The target is a single-stranded DNA-binding protein from Thalassotalea, possibly just one domain of it. The binder, a nanobody, sits on a surface made mostly of β-strands, with some adjoining loop residues.

Target sequence: MGHSTPDHKWQQCQLVLAGNLVAKPDIRYRANPAIPVCEFVIATHHRWFDKSSNSFKDWTTYLTCFAQGDMLEREFIHADKGQLVMLTGKLSGDGNKHLVWVNDISVLGKGLAQSINQLHMQATLVSEVKLMQTQNNVAMAEFTIQCRQSGMPAKYASVQRLVHVFGKSAQYLADKAQTGQQLLLEGHLAQQNEQKQLQLIDTRRVIICPE

Starting nanobody: EVQLQASGGGLVQAGGSLRLSCAASGRTSDIFAMAWFRQAPGKEREFVTAIDVNRGILSYTDSVKGRFTISRDNAKNTVYLEMNSLKPEDTAVYYCATATDPGVLSITDEEIYDYWGQGTQVTVSS

Predicted starting complex, target first:
């Protein structure tokens, strides 16, 4: 009887963003092969009504994106500061700088105050779930996930991200989730610090996958 | 560069209360988290409580939940620790710390804190 090696599994990560270009894109060319590349930032906007202050609250998330290839040479090469773009992508970067790896991008004209920021992904829980709270006594769970994504160079395919879950789901995850479990996440990208461009995941829904 | 001045320690009987404060000065605009750690004699320094000033997230170690409260004076870059129902096990040097360079680590992780106060002694007698 032979021993089998566990299969290496790729996990899904699907990000849809619509937001405004923070600056004119600076397209550069890498050598051998010569391909266009661009690192750029989009601003995404979240607005919600806060009953405790009886006012709207605003949150702007700046997301650093990386794109390459022919998509940059169609309409994006002519894009300018403040224009609205829509893109699909995945998570990328390393411990010092988090990126959105762009799969496709469209330029949509004038910028808008409204945004799209939707993330759906499979992930592996790689830390304990730490139970915390907001200043308004809303429960919050914090944990780290890892995602192994296909369709990227191997050195960028595995990413880690901090995840926040609010409300009753936070307590449930703190009680039930175990390191090594597969999770399904639905939420959006947020940032921990604007100047460091480090990302975290604010979730709407987290599902612990069965064995 | 951030300088931290902690104060408010002292000797108190079990069941008593103390209030610690920690004032931050210097380049305080980059601070995203402020925390209290403690080190009892012969033990490693351990996390007590922290606040993420940008996201409004609070964390407490289990042994102090319900007894200790962290708060912040927004205008003065000062963090406070209200300690109630003190136990002899709370005896330690209490250090405040700030973090300006976030990563994937939690605000409960000592490694993110890059500026530290000199500590203030809290002693709880039986």
């Amino acid at each position: 009887m032979g021993h089998s090696t566990p299969d290496h599994k790729w996990q899904q990560c699907q990000l849809v963003l619509a937001g405004n270009l923070v600056a004119k894109p600076d397209i550069r060319y890498r050598a051998n092969p010569a391909i266009p590349v661009c690192e750029f930032v989009i601003a995404t906007h979240h607005r919600w009504f806060d009953k405790s202050s009886n006012s709207f609250k605003d949150w702007t998330t700046y997301l650093t994106c990386f794109a390459q290839g022919d998509m940059l040479e169609r309409e994006f090469i002519h894009a300018d500061k403040g224009q609205l773009v829509m893109l699909t992508g995945k998570l990328s970067g390393d411990g010092n700088k988090h990126l959105v790896w762009v799969n496709d991008i469209s330029v949509l004209g004038k910028g808008l105050a409204q945004s799209i920021n939707q993330l759906h992904m499979q992930a592996t829980l790689v830390s304990e779930v730490k139970l915390m709270q907001t200043q308004n006594n809303v429960a919050m769970a914090e944990f780290t996930i890892q995602c192994r994504q296909s369709g990227m160079p191997a050195k960028y395919a595995s990413v880690q991200r901090l995840v926040h879950v609010f409300g009753k789901s936070a307590q449930y995850l703190a009680d039930k989730a175990q390191t090594g479990q597969q999770l399904l996440l639905e939420g959006h990208l947020a940032q921990q610090n604007e100047q460091k461009q480090l990302q975290l995941i604010d979730t709407r829904r987290v599902i612990i996958c069965p064995e | 560069e951030v300088q931290l001045q902690a104060s408010g320690g002292g000797l108190v009987q079990a069941g008593g209360s103390l209030r610690l404060s920690c004032a931050a000065s210097g380049r305080t605009s980059d601070i995203f988290a402020m925390a209290w750690f403690r080190q009892a004699p012969g033990k490693e320094r351990e996390f007590v409580t922290a606040i993420d000033v940008n996201r409004g997230i609070l964390s407490y170690t289990d042994s102090v939940k319900g007894r200790f409260t962290i708060s912040r004076d927004n205008a003065k870059n000062t963090v406070y620790l209200e300690m109630n129902s003190l136990k002899p096990e709370d005896t330690a040097v209490y250090y405040c710390a700030t973090a300006t360079d976030p990563g994937v680590l939690s605000i409960t992780d000592e490694e993110i804190y890059d500026y530290w106060g000199q500590g203030t002694q809290v002693t709880v007698s039986s």

Structures and effects on binding all come from prediction, and nothing has been measured. Numbering is sequential along each chain, not an antibody scheme. Residues from 130 upward are the target's, and lower numbers are the binder's unless stated.

At the start, CDR2 lays I57 on M132, M140 and F166 and pairs its backbone with Q133 and Q135, while R55 reaches H164 and D202. CDR3 meets K130, E142 and the stretch around Q192. Each step is compared with the parent sequence, the best design so far, and its replacements are dropped unless they improve on it.

Step 1 changes I to L at position 57 in CDR2, and G to N at 103 and L to E at 105 in CDR3. As a result, predicted affinity is lost. I57 has a greasy seat on M132, M140 and F166, whereas G103 and L105 only graze the target. The variant cannot be placed reliably, so the responsible replacement is unclear.

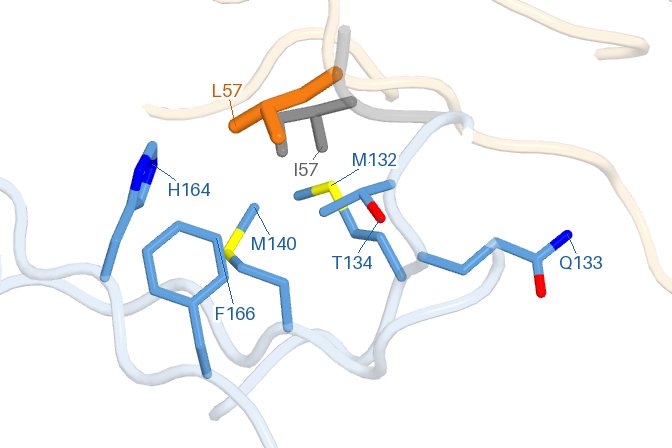
I to L at 57 near target M132, M140 and F166, with the old side chain gray, the new one orange and target residues blue. Throughout, dashed lines are the polar contacts of just the one model drawn; some don't hold up in repeat predictions, and the text doesn't count them.

Step 2 changes S to R at position 59 and S to T at 106. With these, predicted affinity falls. In the parent, S59 rests on M132 and S106 hydrogen-bonds to E142. No dependable pose emerges, though a long, charged arginine may be a poor neighbor for methionine.

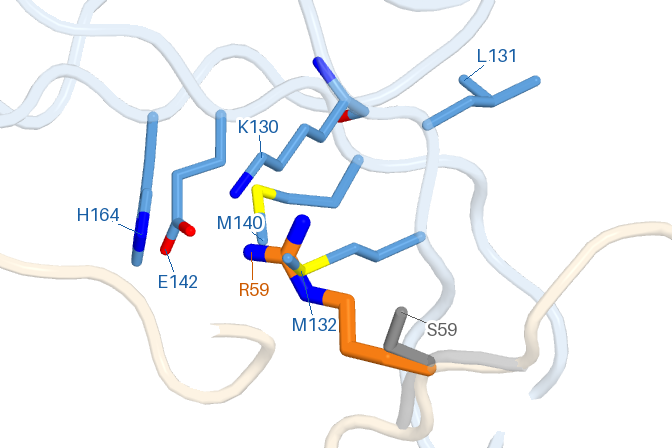
S to R at 59, overlaid on the parent's pose, near target K130, M132 and M140.

Step 3 changes F to L at position 32 in CDR1. Predicted binding after this replacement: improved. F32 only brushes Q192, whereas L32 packs against N193, perhaps because the smaller side chain settles more easily. V104 also gains T144, while P102 loosens from Q192. L32 enters the parent sequence.

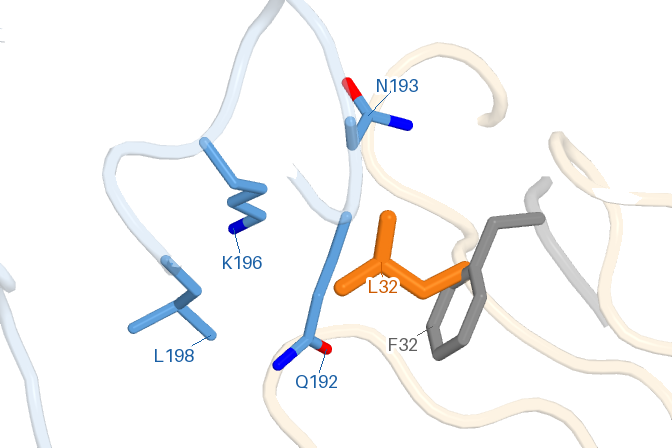
F to L at 32 beside target Q192 and N193.

Step 4 changes D to N at position 30 and D to G at 101. Affinity is predicted to be lost as a result. D30 lies against K196, but N30 merely skims Q195, and G101 gives up the aspartate's faint contacts. V104 also leaves T144 and R161. Removing negative charge near a lysine is one plausible cost.

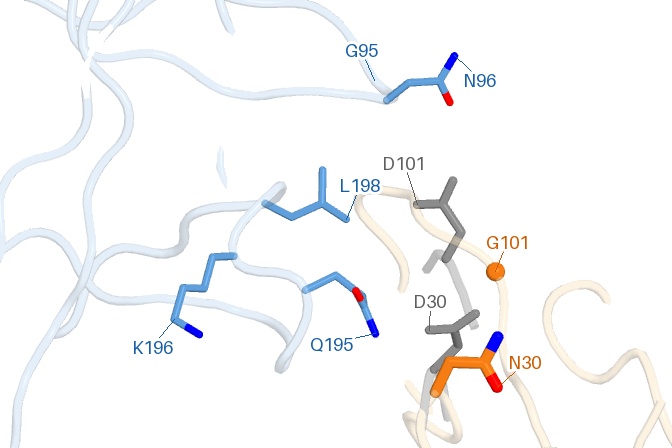
D to G at 101 and D to N at 30, with target Q195, K196 and L198.

Step 5 changes I to F at position 107 in CDR3. With this replacement alone, predicted affinity falls steeply. I107 packs on M132, and the variant has no trustworthy pose. Both side chains are hydrophobic, which suggests that shape matters here.

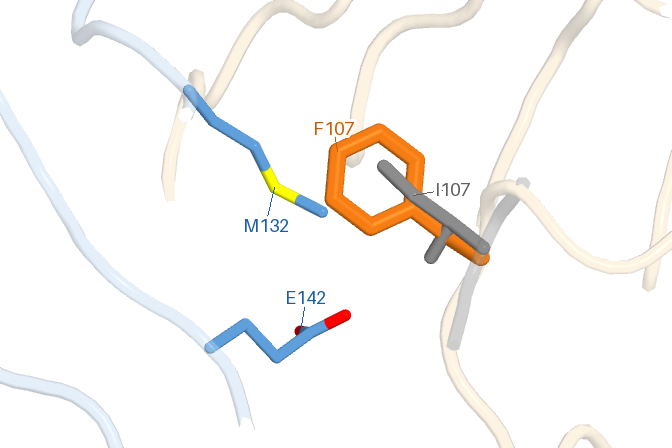
I to F at 107 with target M132 and E142.

Step 6 combines I to F at position 107 with T to H at 108. Modelled binding afterward: greatly reduced. In the parent, I107 sits on M132 and T108 lightly touches K130 and M132. The complex is again uncertain, and the histidine evidently offers no rescue.

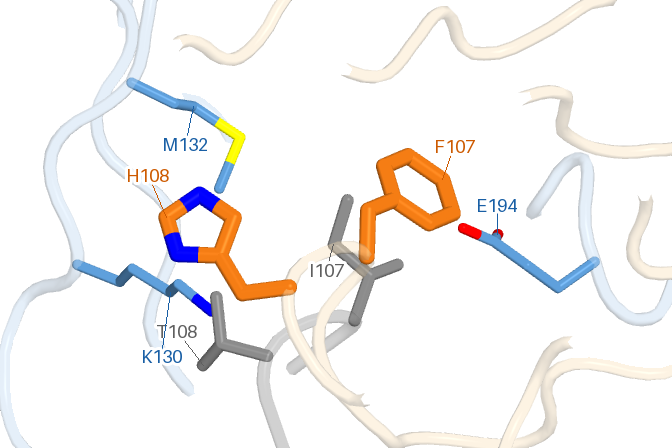
I to F at 107 and T to H at 108 near target K130 and M132.

Step 7 changes I to L at position 57, L to F at 105 and I to F at 107. As a result, much predicted affinity is lost. Both isoleucines that cover M132 go at once, and no credible pose remains. F107 could account for this by itself.

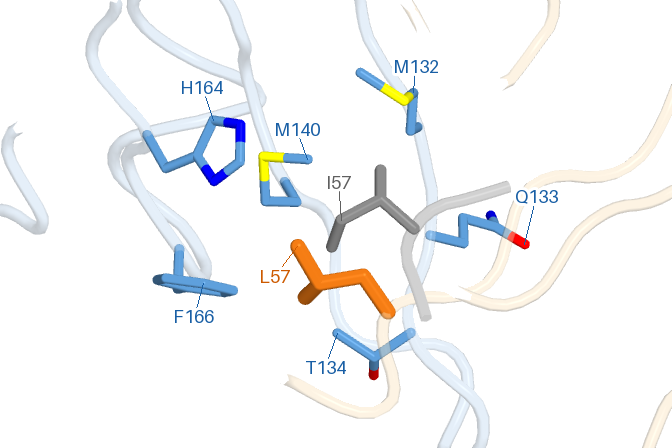
I to L at 57 among target M132, M140 and F166.

Step 8 changes I to Y at position 31 and L to M at 105. With this pair, computed affinity falls. The old residues only graze N193 and L162, respectively, and the variant's position is unresolved, so the contacts do not explain the drop.

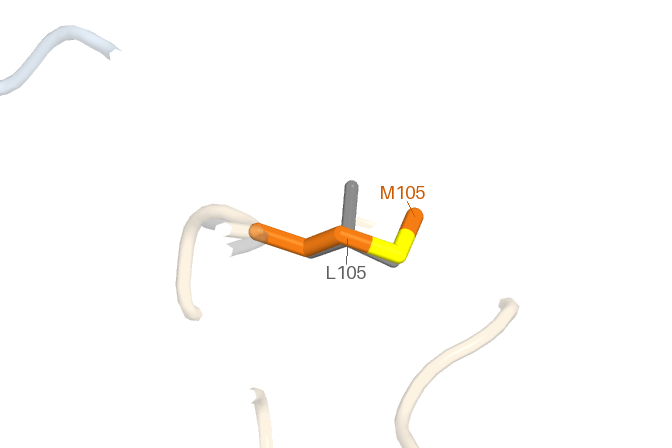
L to M at 105, with no target residue close enough to draw.

Step 9 changes T to R at position 100 and P to N at 102, both in CDR3. Predicted binding afterward: greatly improved. R100 adds a light touch on N193, and N102 on E142 and L162. D101 now packs on L198, while L32 eases off N193. These small shifts hardly explain the gain, though removing proline may let the loop relax. Both replacements are carried forward.

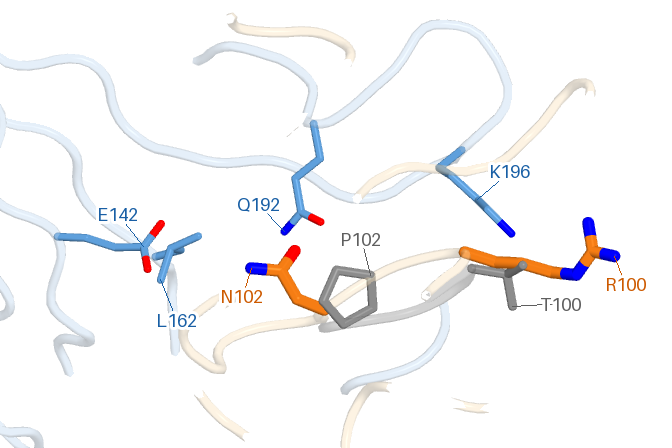
P to N at 102 and T to R at 100, with target E142, L162, Q192 and K196.

Step 10 changes L to M at position 58, I to F at 107 and T to H at 108. The predicted result is a large loss of affinity. The parent bonds to Q133 through the L58 backbone, to E142 through the I107 backbone and to K130 through T108. The variant cannot be docked with confidence, and given step 5, F107 is a likely contributor.

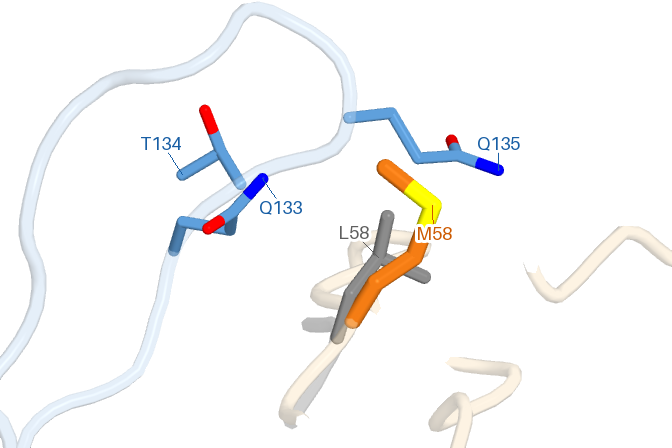
L to M at 58, overlaid on the parent's pose, beside target Q133, T134 and Q135.

Step 11 changes R to S at position 55, L to F at 58 and N to Y at 102. With these, expected affinity falls sharply. R55 provides a salt bridge to D202, a hydrogen bond to H164 and packing on L200, which a short, neutral serine is unlikely to reproduce. The pose is unreliable, and the new aromatics may share the blame.

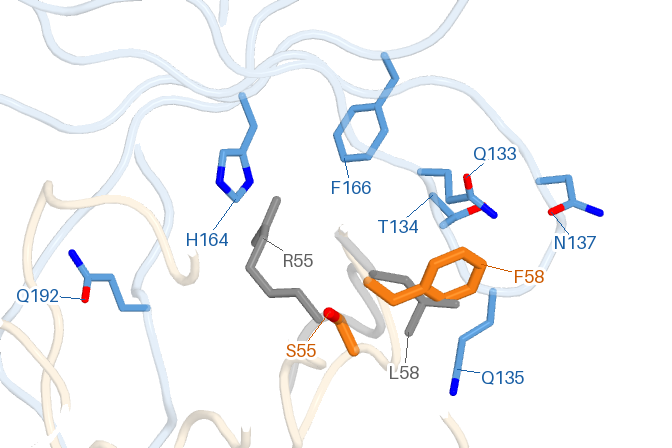
R to S at 55 and L to F at 58, overlaid on the parent's pose, with target Q133, Q135 and H164.

Step 12 changes D to M at position 52 in CDR2 and I to F at 107. Predicted binding afterward: reduced. M52 packs on H164, where D52 has no lasting contact. F107 keeps M132 and the backbone bond to E142, so the ring can be accommodated here. Other contacts also form, leaving the decline unexplained.

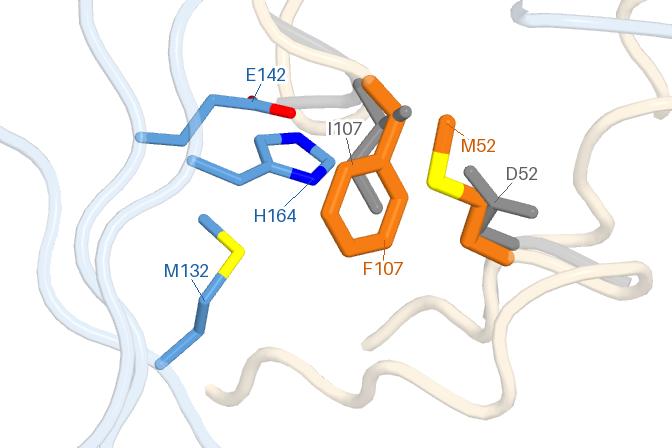
I to F at 107 and D to M at 52, with target M132, E142 and H164.

Step 13 changes N to S at position 54 and L to M at 58. As a result, modelled affinity is lost. S54 gives up the asparagine's slight contact with Q192 and N193, while M58 keeps the backbone pairing with Q133 and adds packing there. The contacts show no clear cause.

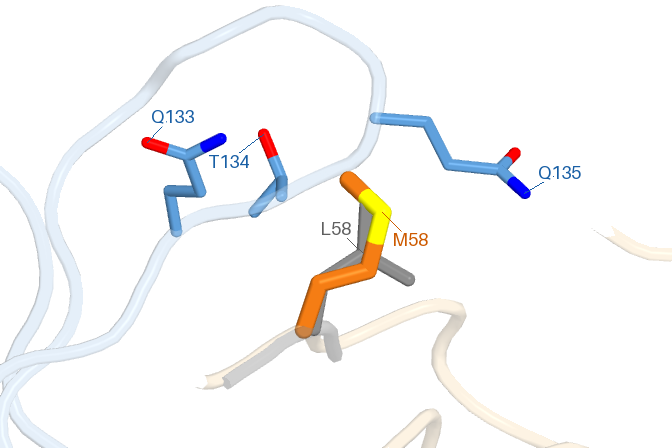
L to M at 58 along target Q133, T134 and Q135.

Step 14 combines D to M at position 52 with N to S at 54. With these, predicted affinity rises. M52 takes over packing on H164 from R55, S54 hydrogen-bonds to the Q192 backbone, and the D30 backbone bonds to N193. Each replacement has lost with a different partner, so they may depend on one another. Both join the parent sequence.

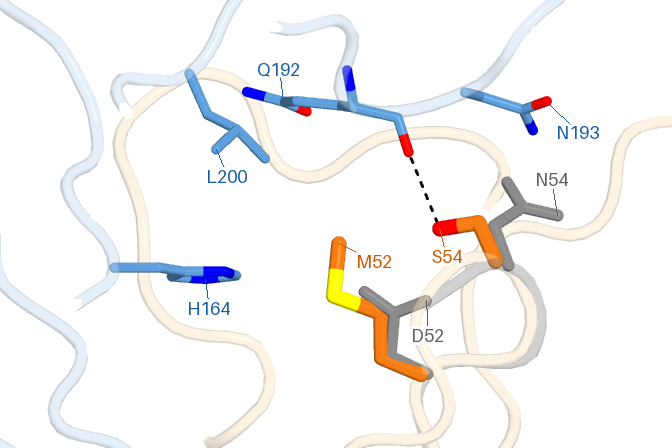
N to S at 54 and D to M at 52, with target H164, Q192 and N193.

Step 15 changes R to V at position 100 and S to E at 106. Computed binding afterward: greatly reduced. R100 only brushes the target, but S106 hydrogen-bonds to E142. No convincing pose is found, and repulsion between two glutamates is a reasonable guess.

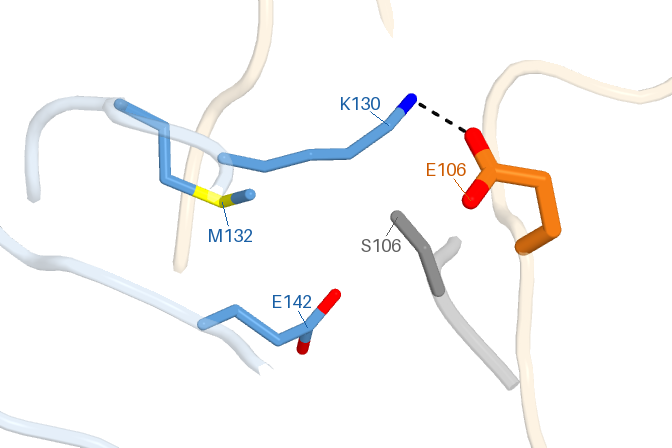
S to E at 106 near target K130, M132 and E142.

Step 16 changes L to A at position 32 and I to Y at 57. As a result, a great deal of predicted affinity is lost. A32 retains only a faint touch on N193. Y57 keeps M140 and F166 but trades M132 for T134 and H164. Hydrogen bonds from R55 to H164, G56 to Q135 and D30 to N193 disappear, suggesting that the bulky ring displaces its neighbors.

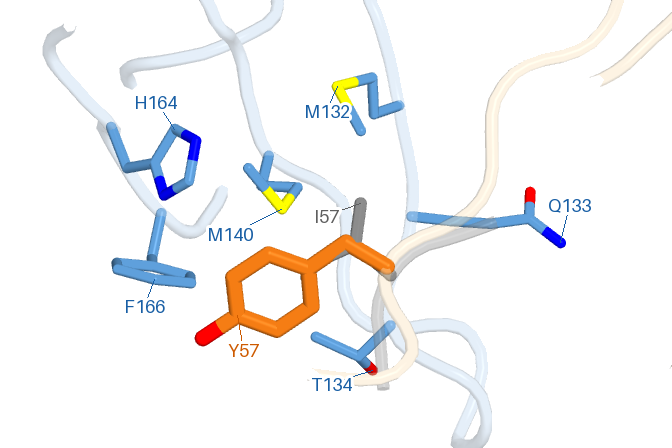
I to Y at 57 among target M132, T134, M140, H164 and F166.

Step 17 changes G to S at position 56, L to H at 58 and S to V at 59. With these, expected affinity rises. S56 still bonds to Q135, and backbone pairing at 58 moves from Q133 to Q135, as though the strand has slid. V59 covers M140 as well as M132, and its nonpolar side chain plausibly suits both. Framework F47 gains M132 and M52 gains M140, while I57 leaves M132 and D30 loses its bonds to N193 and K196. All three are kept, with the credit undivided.

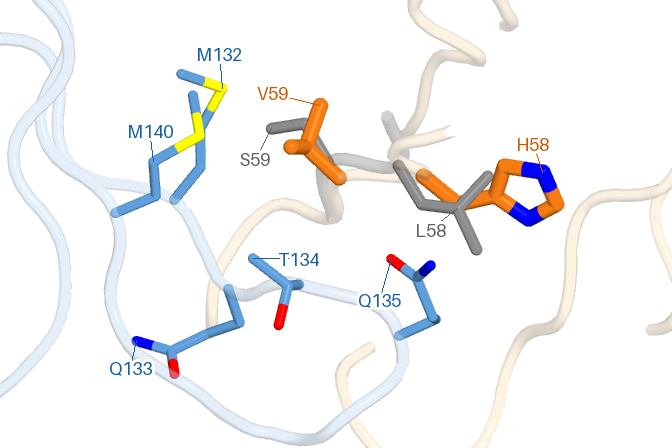
L to H at 58 and S to V at 59, with the old binder overlaid on the new pose, beside target M132, Q133, Q135 and M140.

Step 18 changes M to H at position 52, S to G at 56 and V to L at 104. Predicted binding afterward: essentially unchanged. H52 and G56 touch the target more weakly, while L104 preserves the valine's contacts with T144, Q160 and R161. New contacts, such as D30 on Q195, may offset the losses. The parent sequence stays.

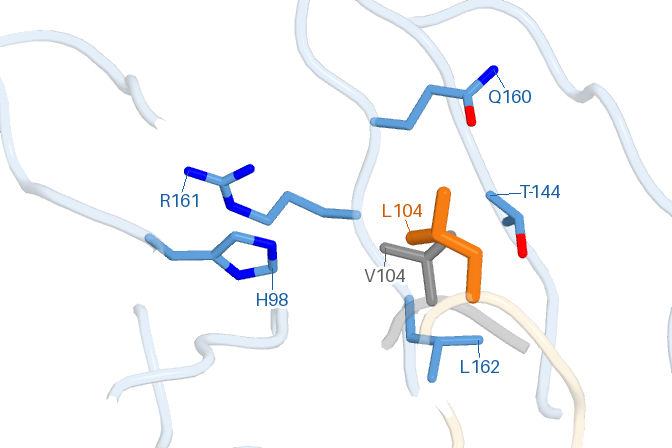
V to L at 104 against target T144, Q160 and R161.

The best design is that of step 17, carrying L32, M52, S54, S56, H58, V59, R100 and N102. It has a confidently modelled interface and is predicted to bind far better than the start.

Final nanobody: EVQLQASGGGLVQAGGSLRLSCAASGRTSDILAMAWFRQAPGKEREFVTAIMVSRSIHVYTDSVKGRFTISRDNAKNTVYLEMNSLKPEDTAVYYCATARDNGVLSITDEEIYDYWGQGTQVTVSS

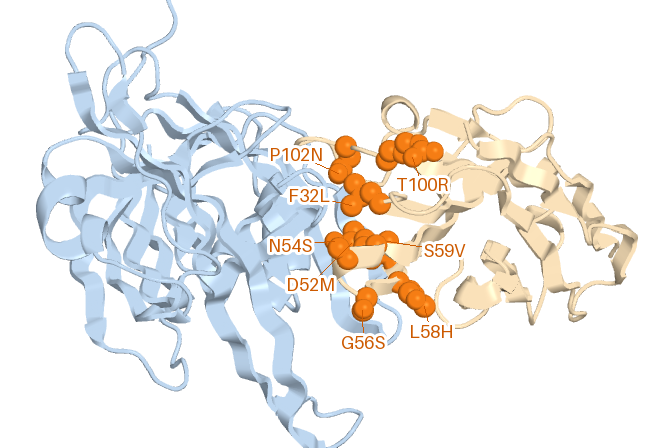
The final complex, with the target pale blue, the binder pale orange and side chains that differ from the start as orange spheres.

The predictions favor a binder that covers the target's M132, M140 and F166 with nonpolar side chains: M52, I57, V59 and I107, helped by framework F47. Beside this patch, the backbones of H58 and Y60 pair with Q135 and Q133. The polar rim suits an arginine at 55 for H164 and D202, small hydroxyl side chains at 54 and 106 for Q192 and E142, and an acid at 109 for K130. An aliphatic residue at 104 covers T144, Q160 and R161. Leucine is preferred to phenylalanine at 32, and R100 with N102 is favored as a pair.

The clearest thing to avoid is phenylalanine at 107. On weaker evidence, from combined replacements, the predictions also disfavor leucine or tyrosine at 57, arginine at 59, glutamate at 106 and the loss of R55.